Mutating a nanobody against a DUF86 domain-containing protein

The target is a DUF86 domain-containing protein from the Terrabacteria group: MCAKPSERNWKMRVEDILDCIDKINRYTAGMDFDVFRADGKTIDAVIRNLEIIGEAASHIPEEIQARYPDLGWFEMRGMHNIIIHEYFGVSLAIIWHTITKDLAPLVSGLNNILRDKT

The starting nanobody, numbered sequentially rather than by an antibody scheme, is: QWQLVESGGGLVQAGGSLRLSCTASGFTSSKYVTGWYRQTAGNEREWVAFIFPDDFIDYADSVKGRFTISRDNAKNTVYLQMNSLKPEDTAVYYCATLSKFYPGGSSWGQGTPVTVSS

Predicted structure:
């Protein structure tokens, strides 16, 4: 059964989020925080992917987000603001904690969303 | 509604100590990156210390070894113990609870002024 066009669009946004998480994991594989904080190219690539996650989440309709209230939609939407707010100074520990602790729990929930028939 | 109330600021001589408190209401602060910024007159706010949901802690270089962040989850309160205070520590200190993904914070306190006299 073909999905509706609007349903395909927001599920593509969920796939974009999963792709960004995968890229971040690949870029930081094998690193600890000391290696990460010294690697400006990896930091820039990670920040770009976090921004894309936030942008993708902001384009998912609120009614869809309300169907999955336990998923961290507010936090995902806020990821694109990392660059906007960097004039306050950003602890690289916030970025590191996000990518090592907060992204992995999202993967199973996002995959469940893609598999949901509703 | 989310609220943060800072207390403990005041006037202290250089080399002295103060303990700041930040009590949260309307939410559980230990679920978020929570910590302290400060702002001197005419300057940008700068981050000071953060404590993370998993108890990881990061300090700005300018305060490492002199300031200690901690929390009491039963009181929904975050503390900043400031020792060996210097005149350059003079600022308004703000408690903030941050979205895990951006430094501007989801909520800010009103600030508590600290003056360190020479």
């Amino acid at each position: 059964m073909c999905a509706k066009p609007s349903e395909r669009n927001w599920k593509m946004r969920v796939e974009d989020i999963l792709d960004c998480i995968d890229k971040i994991n690949r870029y930081t594989a094998g690193m600890d925080f000391d290696v990460f904080r010294a690697d400006g190219k990896t930091i820039d690539a990670v920040i770009r992917n976090l921004e894309i996650i936030g942008e993708a989440a902001s384009h998912i309709p609120e009614e869809i987000q309300a169907r999955y209230p336990d998923l961290g939609w507010f936090e995902m939407r806020g990821m694109h603001n990392i660059i906007i707010h960097e004039y306050f100074g950003v602890s690289l520990a916030i970025i590191w904690h996000t990518i090592t602790k907060d992204l992995a729990p999202l993967v199973s929930g996002l995959n469940n969303i893609l598999r949901d028939k509703t | 509604q989310w609220q943060l109330v800072e207390s403990g600021g005041g006037l202290v001589q250089a080399g002295g100590s103060l303990r700041l408190s930040c009590t949260a209401s309307g939410f559980t602060s230990s679920k978020y990156v929570t910590g302290w910024y400060r702002q001197t007159a005419g300057n940008e706010r700068e981050w000071v210390a953060f404590i993370f949901p998993d108890d990881f802690i990061d300090y700005a270089d300018s305060v490492k070894g002199r300031f200690t962040i901690s929390r009491d989850n039963a009181k929904n309160t975050v503390y900043l113990q400031m020792n060996s205070l210097k005149p350059e520590d003079t600022a308004v200190y703000y408690c903030a609870t941050l979205s895990k993904f951006y430094p501007g914070g989801s909520s800010w306190g009103q600030g508590t002024p600290v003056t360190v006299s020479s």

All structures and binding outcomes here are computational predictions, and none has been measured.

Trial 1 combines Phe52→Tyr in the nanobody's CDR2 loop with Phe101→Met and Tyr102→Val in CDR3, and predicted binding is weaker. Removing two aromatic rings from CDR3 may cost useful surface, but neither design is placed reliably on the target, and no single mutation can be blamed. The starting design remains the baseline, the best design so far, on which each new trial is built.

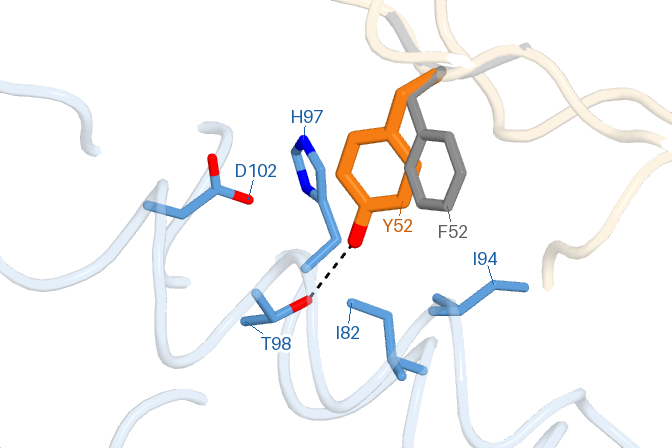
Phe52→Tyr near target Ile94, His97 and Thr98, with the old binder laid onto the new pose, the old side chain gray, the new one orange and target residues blue. The close-ups each come from a single predicted structure, whose polar contacts are dashed; the text goes by what most predictions agree on, which may be fewer bonds.

Trial 2, Ser106→Ala in CDR3, leaves predicted binding about the same and is not kept. The serine hydroxyl seems dispensable, although the binding geometry is too uncertain to say why.

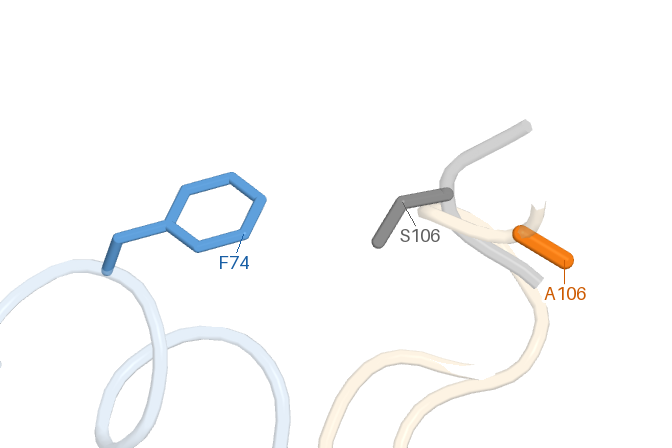
Ser106→Ala, shown with target Phe74.

Trial 3 tries Ser106→Val, which is expected to have little effect on affinity. The branched, nonpolar valine finds no consistent partner on the target, which may explain the result. Serine stays.

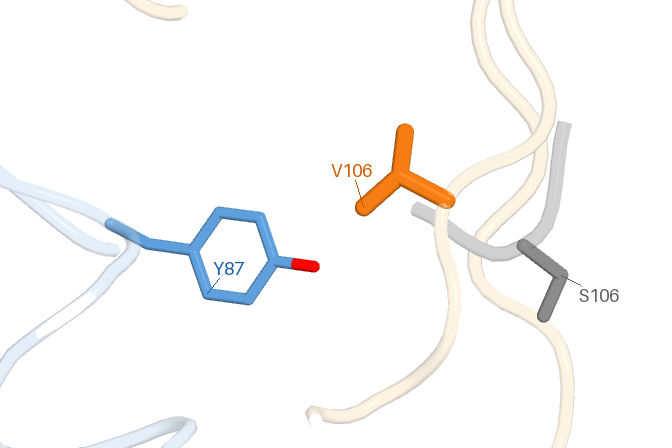
Ser106→Val with target Tyr87, the old binder superimposed on the new pose.

In trial 4, Phe56→Met in CDR2 is predicted neither to stabilize nor to destabilize the complex. A flexible hydrophobic chain replaces a rigid ring, but there are no dependable contacts to compare. The baseline is unchanged.

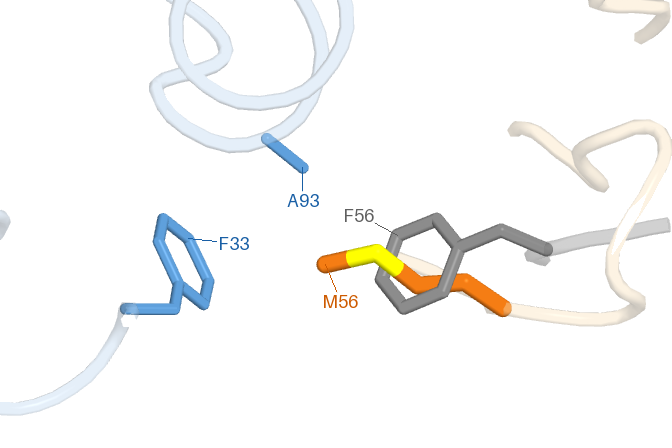
Phe56→Met with target Phe33 and Ala93.

Trial 5, Phe52→Trp, is expected to reduce affinity and is discarded. The larger ring may be hard to accommodate at this CDR2 position, though the uncertain placement of both designs leaves that a guess.

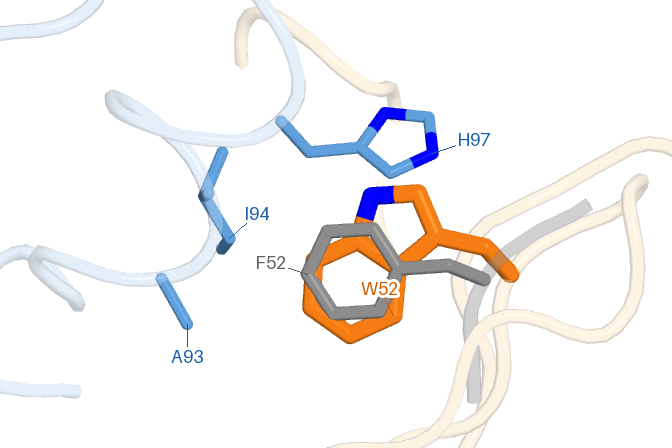
Phe52→Trp with target Ala93, Ile94 and His97.

Trial 6 makes Pro103→Ser in CDR3, and predicted binding is essentially unchanged. Serine allows the backbone more freedom than proline, but neither version yields a trustworthy orientation on the target. Proline is retained.

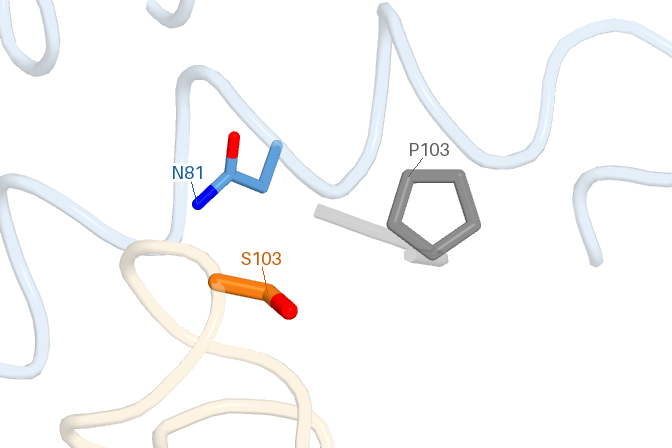
Pro103→Ser with target Asn81, the old binder overlaid on the new pose.

Trial 7, Gly104→Trp in CDR3, leaves expected affinity about where it was. Despite its size, the tryptophan makes no persistent contact with the target, so its added surface apparently goes unused. It is not adopted.

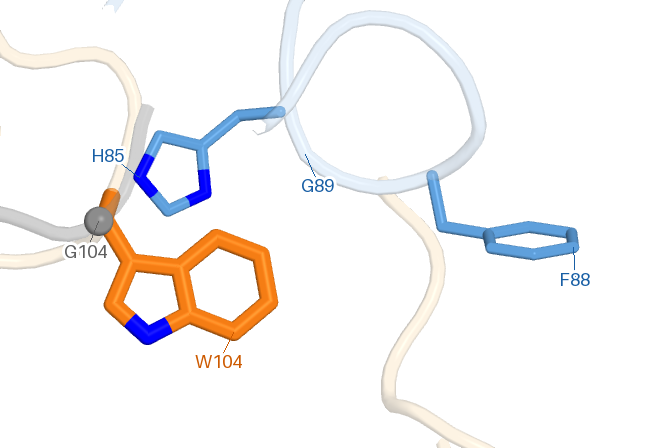
Gly104→Trp with target His85, Phe88 and Gly89.

Trial 8, Phe56→Trp, is expected to enhance affinity greatly. With phenylalanine the nanobody had no well-defined position, whereas Trp56 now lies against target Phe33, Ala93, Trp96 and His97, a helical patch rich in aromatic side chains. The broad indole ring probably covers this patch more fully than phenylalanine or methionine can. Set beside trial 7, this suggests that a large aromatic residue helps where the target offers a matching surface. This design becomes the baseline.

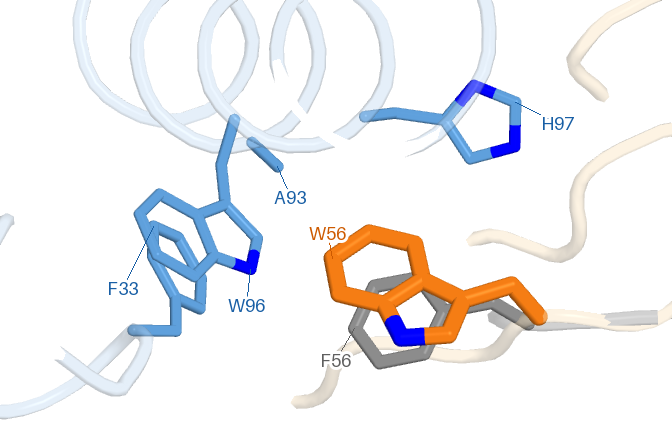
Phe56→Trp with target Phe33, Ala93, Trp96 and His97.

Trial 9, Phe101→Arg in CDR3, is predicted to destabilize the complex severely. Phe101 nestles among target Glu75, Gly78, Met79, Ile82 and Thr98, with a backbone hydrogen bond to Asn81. Arginine only grazes Glu75, despite their opposite charges, which suggests that the site prefers a nonpolar ring. Elsewhere, nanobody Asp54 loses its contact with target His97 and its salt bridge to Lys101, and nanobody Asp58 leaves target Ala93. A new contact between framework Arg45 and target Tyr87 does not compensate, and the mutation is dropped.

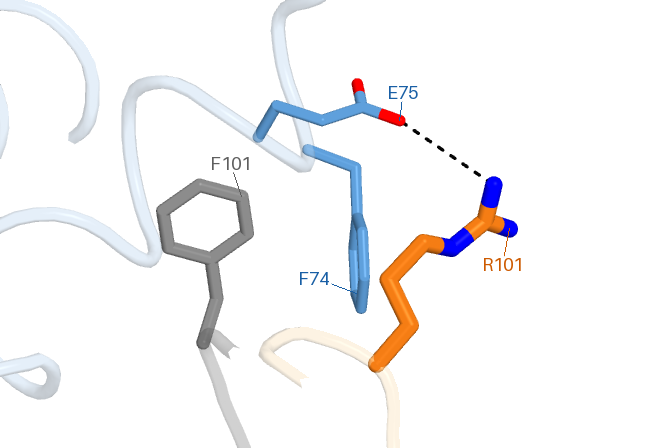
Phe101→Arg with target Phe74 and Glu75, the old binder laid onto the new pose.

Trial 10 tries Phe101→Thr, and predicted binding is weaker. Threonine touches target Phe74 but none of the ring's former partners, probably because it is too short to fill the site. Neighbouring nanobody Tyr102 also loses its packing against target Gly78 and its hydrogen bonds to the backbone of Phe74 and Gly78. Phe101 may therefore help position its neighbour, and it stays.

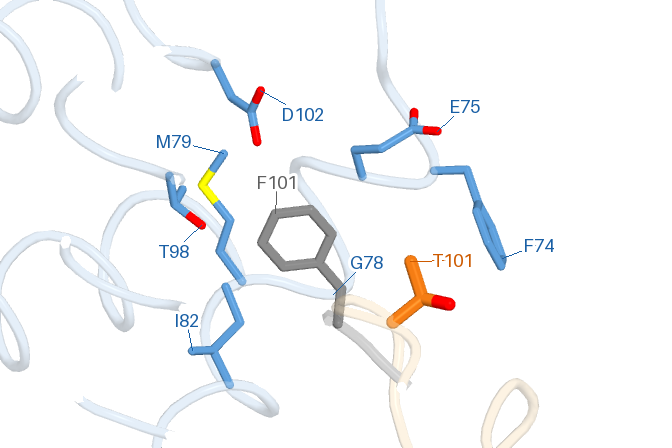
Phe101→Thr with target Phe74, Glu75, Gly78, Met79, Ile82 and Thr98.

Trial 11, Asp58→Ala in CDR2, is predicted to stabilize the complex. The aspartate formed a salt bridge with target Arg37 and rested against Ala93, while alanine merely brushes Ala93. These local losses do not explain the gain. Nanobody Lys100 does acquire a hydrogen bond to target Thr98, and it is possible that stripping water from the aspartate cost more than its salt bridge repaid. Ala58 joins Trp56 in the baseline.

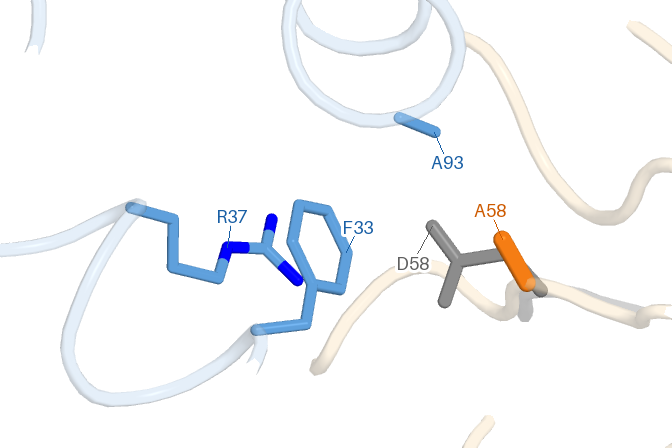
Asp58→Ala with target Phe33, Arg37 and Ala93.

Trial 12 combines Trp56→Asp in CDR2 with Leu98→Trp and Ser106→Tyr in CDR3, and predicted binding is much weaker. Asp56 still touches target His97 and adds a salt bridge to Lys101, but gives up Phe33, Ala93 and Trp96. Nanobody Trp98 presses against target His85, Val90 and Ile94, where leucine only skimmed the latter two, and Tyr106 hydrogen-bonds to His85, where serine had no regular partner. Nanobody Arg45 gains target Phe88, while Trp47 and Phe52 lose target Gly89 and Ala93, respectively. Losing the indole at position 56 plausibly outweighs the additions, although this trial cannot separate the three mutations. None is kept.

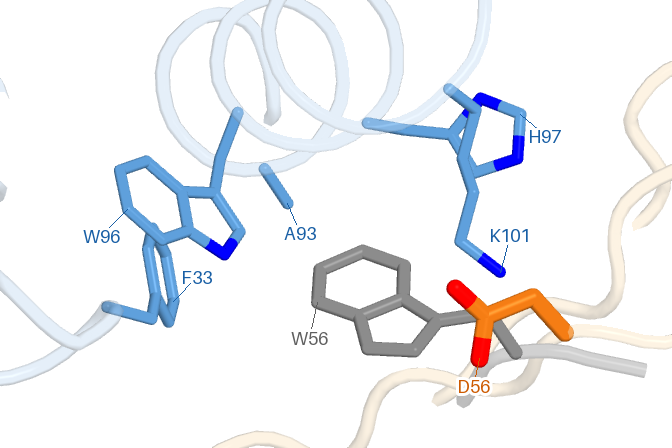
Trp56→Asp with target Phe33, Ala93, Trp96, His97 and Lys101.

Trial 13 repeats Phe101→Arg, now alongside Ala58, and is expected to reduce affinity. Arginine lies against target Glu75 but loses Gly78, Met79, Thr98 and the backbone bond to Asn81. The hydrogen bonds from nanobody Lys100 to target Thr98 and from nanobody Tyr102 to the target backbone also disappear. The penalty is smaller than in trial 9, but the disruption again spreads beyond the mutated residue. The baseline stands.

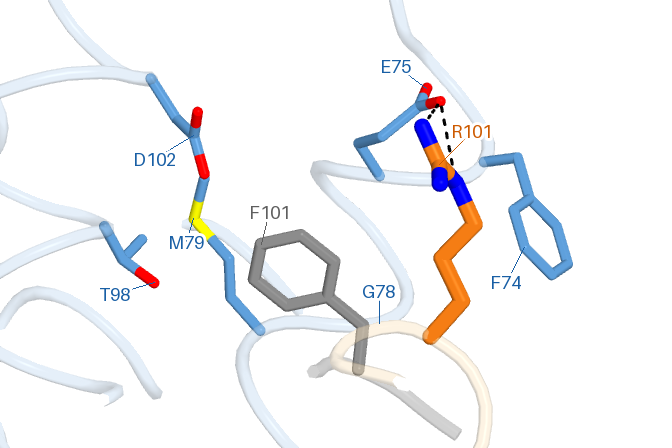
Phe101→Arg with target Phe74, Glu75, Gly78, Met79 and Thr98.

Trial 14, Trp56→Ser, is predicted to destabilize the complex greatly and is rejected. In place of the indole's packing with target Phe33, Ala93, Trp96 and His97, serine makes only glancing contact with His97 and Lys101. Nanobody Phe52 also loses target Ala93. Because this mutation is made alone, it isolates the importance of Trp56 as trial 12 could not.

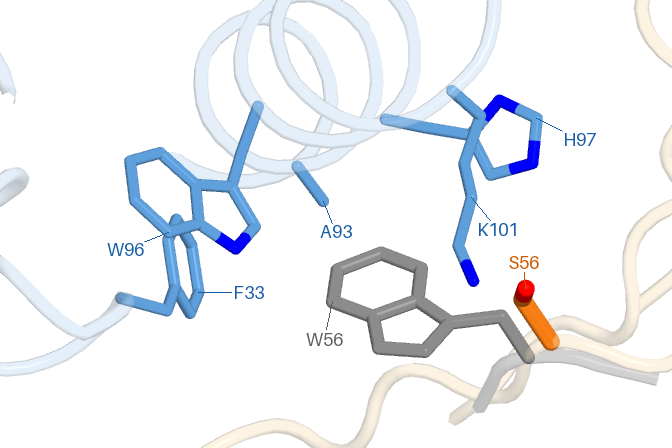
Trp56→Ser with target Phe33, Ala93, Trp96, His97 and Lys101.

Trial 15 combines Val33→Ile in CDR1 with Phe50→Met and Tyr59→Phe in CDR2, and predicted binding is stronger. Ile33 reaches target Ile94, whereas the shorter valine had no lasting contact. Met50 keeps the former ring's contact with target Val90 and extends to Ala93 and Ile94. Position 59 just grazes target Arg37 both before and after. Nanobody Trp47 and Lys100 also gain contacts with target Tyr87 and His97, respectively. A closer hydrophobic fit along the target helix is a likely explanation, but the credit belongs to the set, and all three mutations enter the baseline.

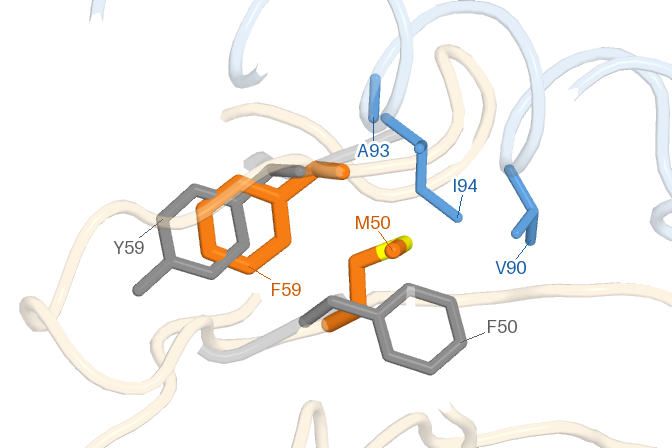
Phe50→Met and Tyr59→Phe with target Val90, Ala93 and Ile94.

Trial 16 combines Trp56→Gln, Phe59→Trp and Phe101→Tyr, and is expected to reduce affinity sharply. Gln56 meets target His97 and Lys101 but leaves Phe33, Ala93 and Trp96, and Trp59 loses the faint contact with target Arg37. Tyr101 preserves the phenylalanine's interactions and adds a hydrogen bond to target Asp102. Framework Tyr37 and Trp47 both lose target Tyr87, and nanobody Phe52 loses target Ala93. Trial 14 makes the loss of Trp56 the leading suspect, while the effect of Tyr101 alone remains unknown. The set is discarded.

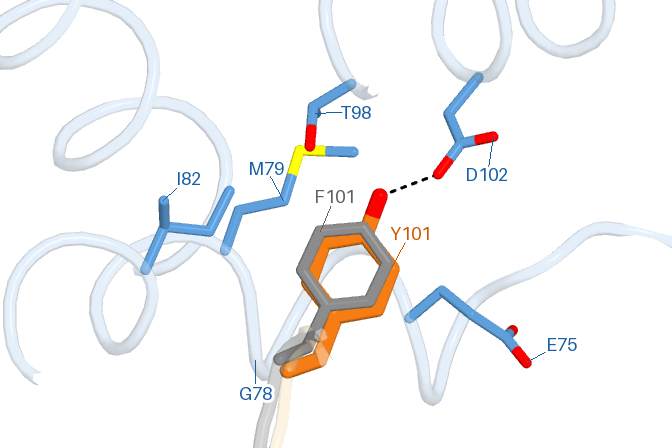
Phe101→Tyr with target Glu75, Gly78, Met79, Ile82, Thr98 and Asp102.

The best design overall comes from trial 15 and carries Val33→Ile, Phe50→Met, Phe56→Trp, Asp58→Ala and Tyr59→Phe. Its interface is modelled with confidence, and its predicted binding is far stronger than that of the starting nanobody. Its sequence is: QWQLVESGGGLVQAGGSLRLSCTASGFTSSKYITGWYRQTAGNEREWVAMIFPDDWIAFADSVKGRFTISRDNAKNTVYLQMNSLKPEDTAVYYCATLSKFYPGGSSWGQGTPVTVSS

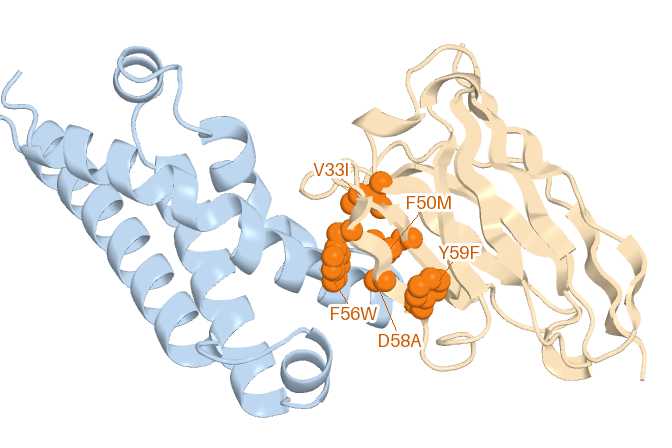
The whole final complex, with the target pale blue, the nanobody pale orange and side chains that differ from the start as orange spheres.

Against this target, the predictions favor two aromatic anchors. Tryptophan at binder position 56 covers target Phe33, Ala93, Trp96 and His97, while phenylalanine at 101 fills the site lined by target Glu75, Gly78, Met79, Ile82 and Thr98. Between them, the helical surface of target Val90, Ala93 and Ile94 appears to suit hydrophobic side chains, supplied by binder Ile33, Trp47, Met50, Phe52 and Leu98. At binder position 58, alanine is preferred to aspartate.

Polar contacts surround this core in the model, although their individual contributions are untested. Binder Asp54, Asp61, Lys64 and Lys100 form salt bridges with target Lys101, Arg37, Asp34 and Asp102, respectively, and binder Tyr102 hydrogen-bonds to the target backbone at Phe74 and Gly78. The predictions argue against smaller polar or charged residues at binder position 56, arginine or threonine at 101 and, less certainly, tryptophan at 52. Above all, they favor keeping both aromatic sites filled, since no variant that vacates either makes up the loss with new contacts.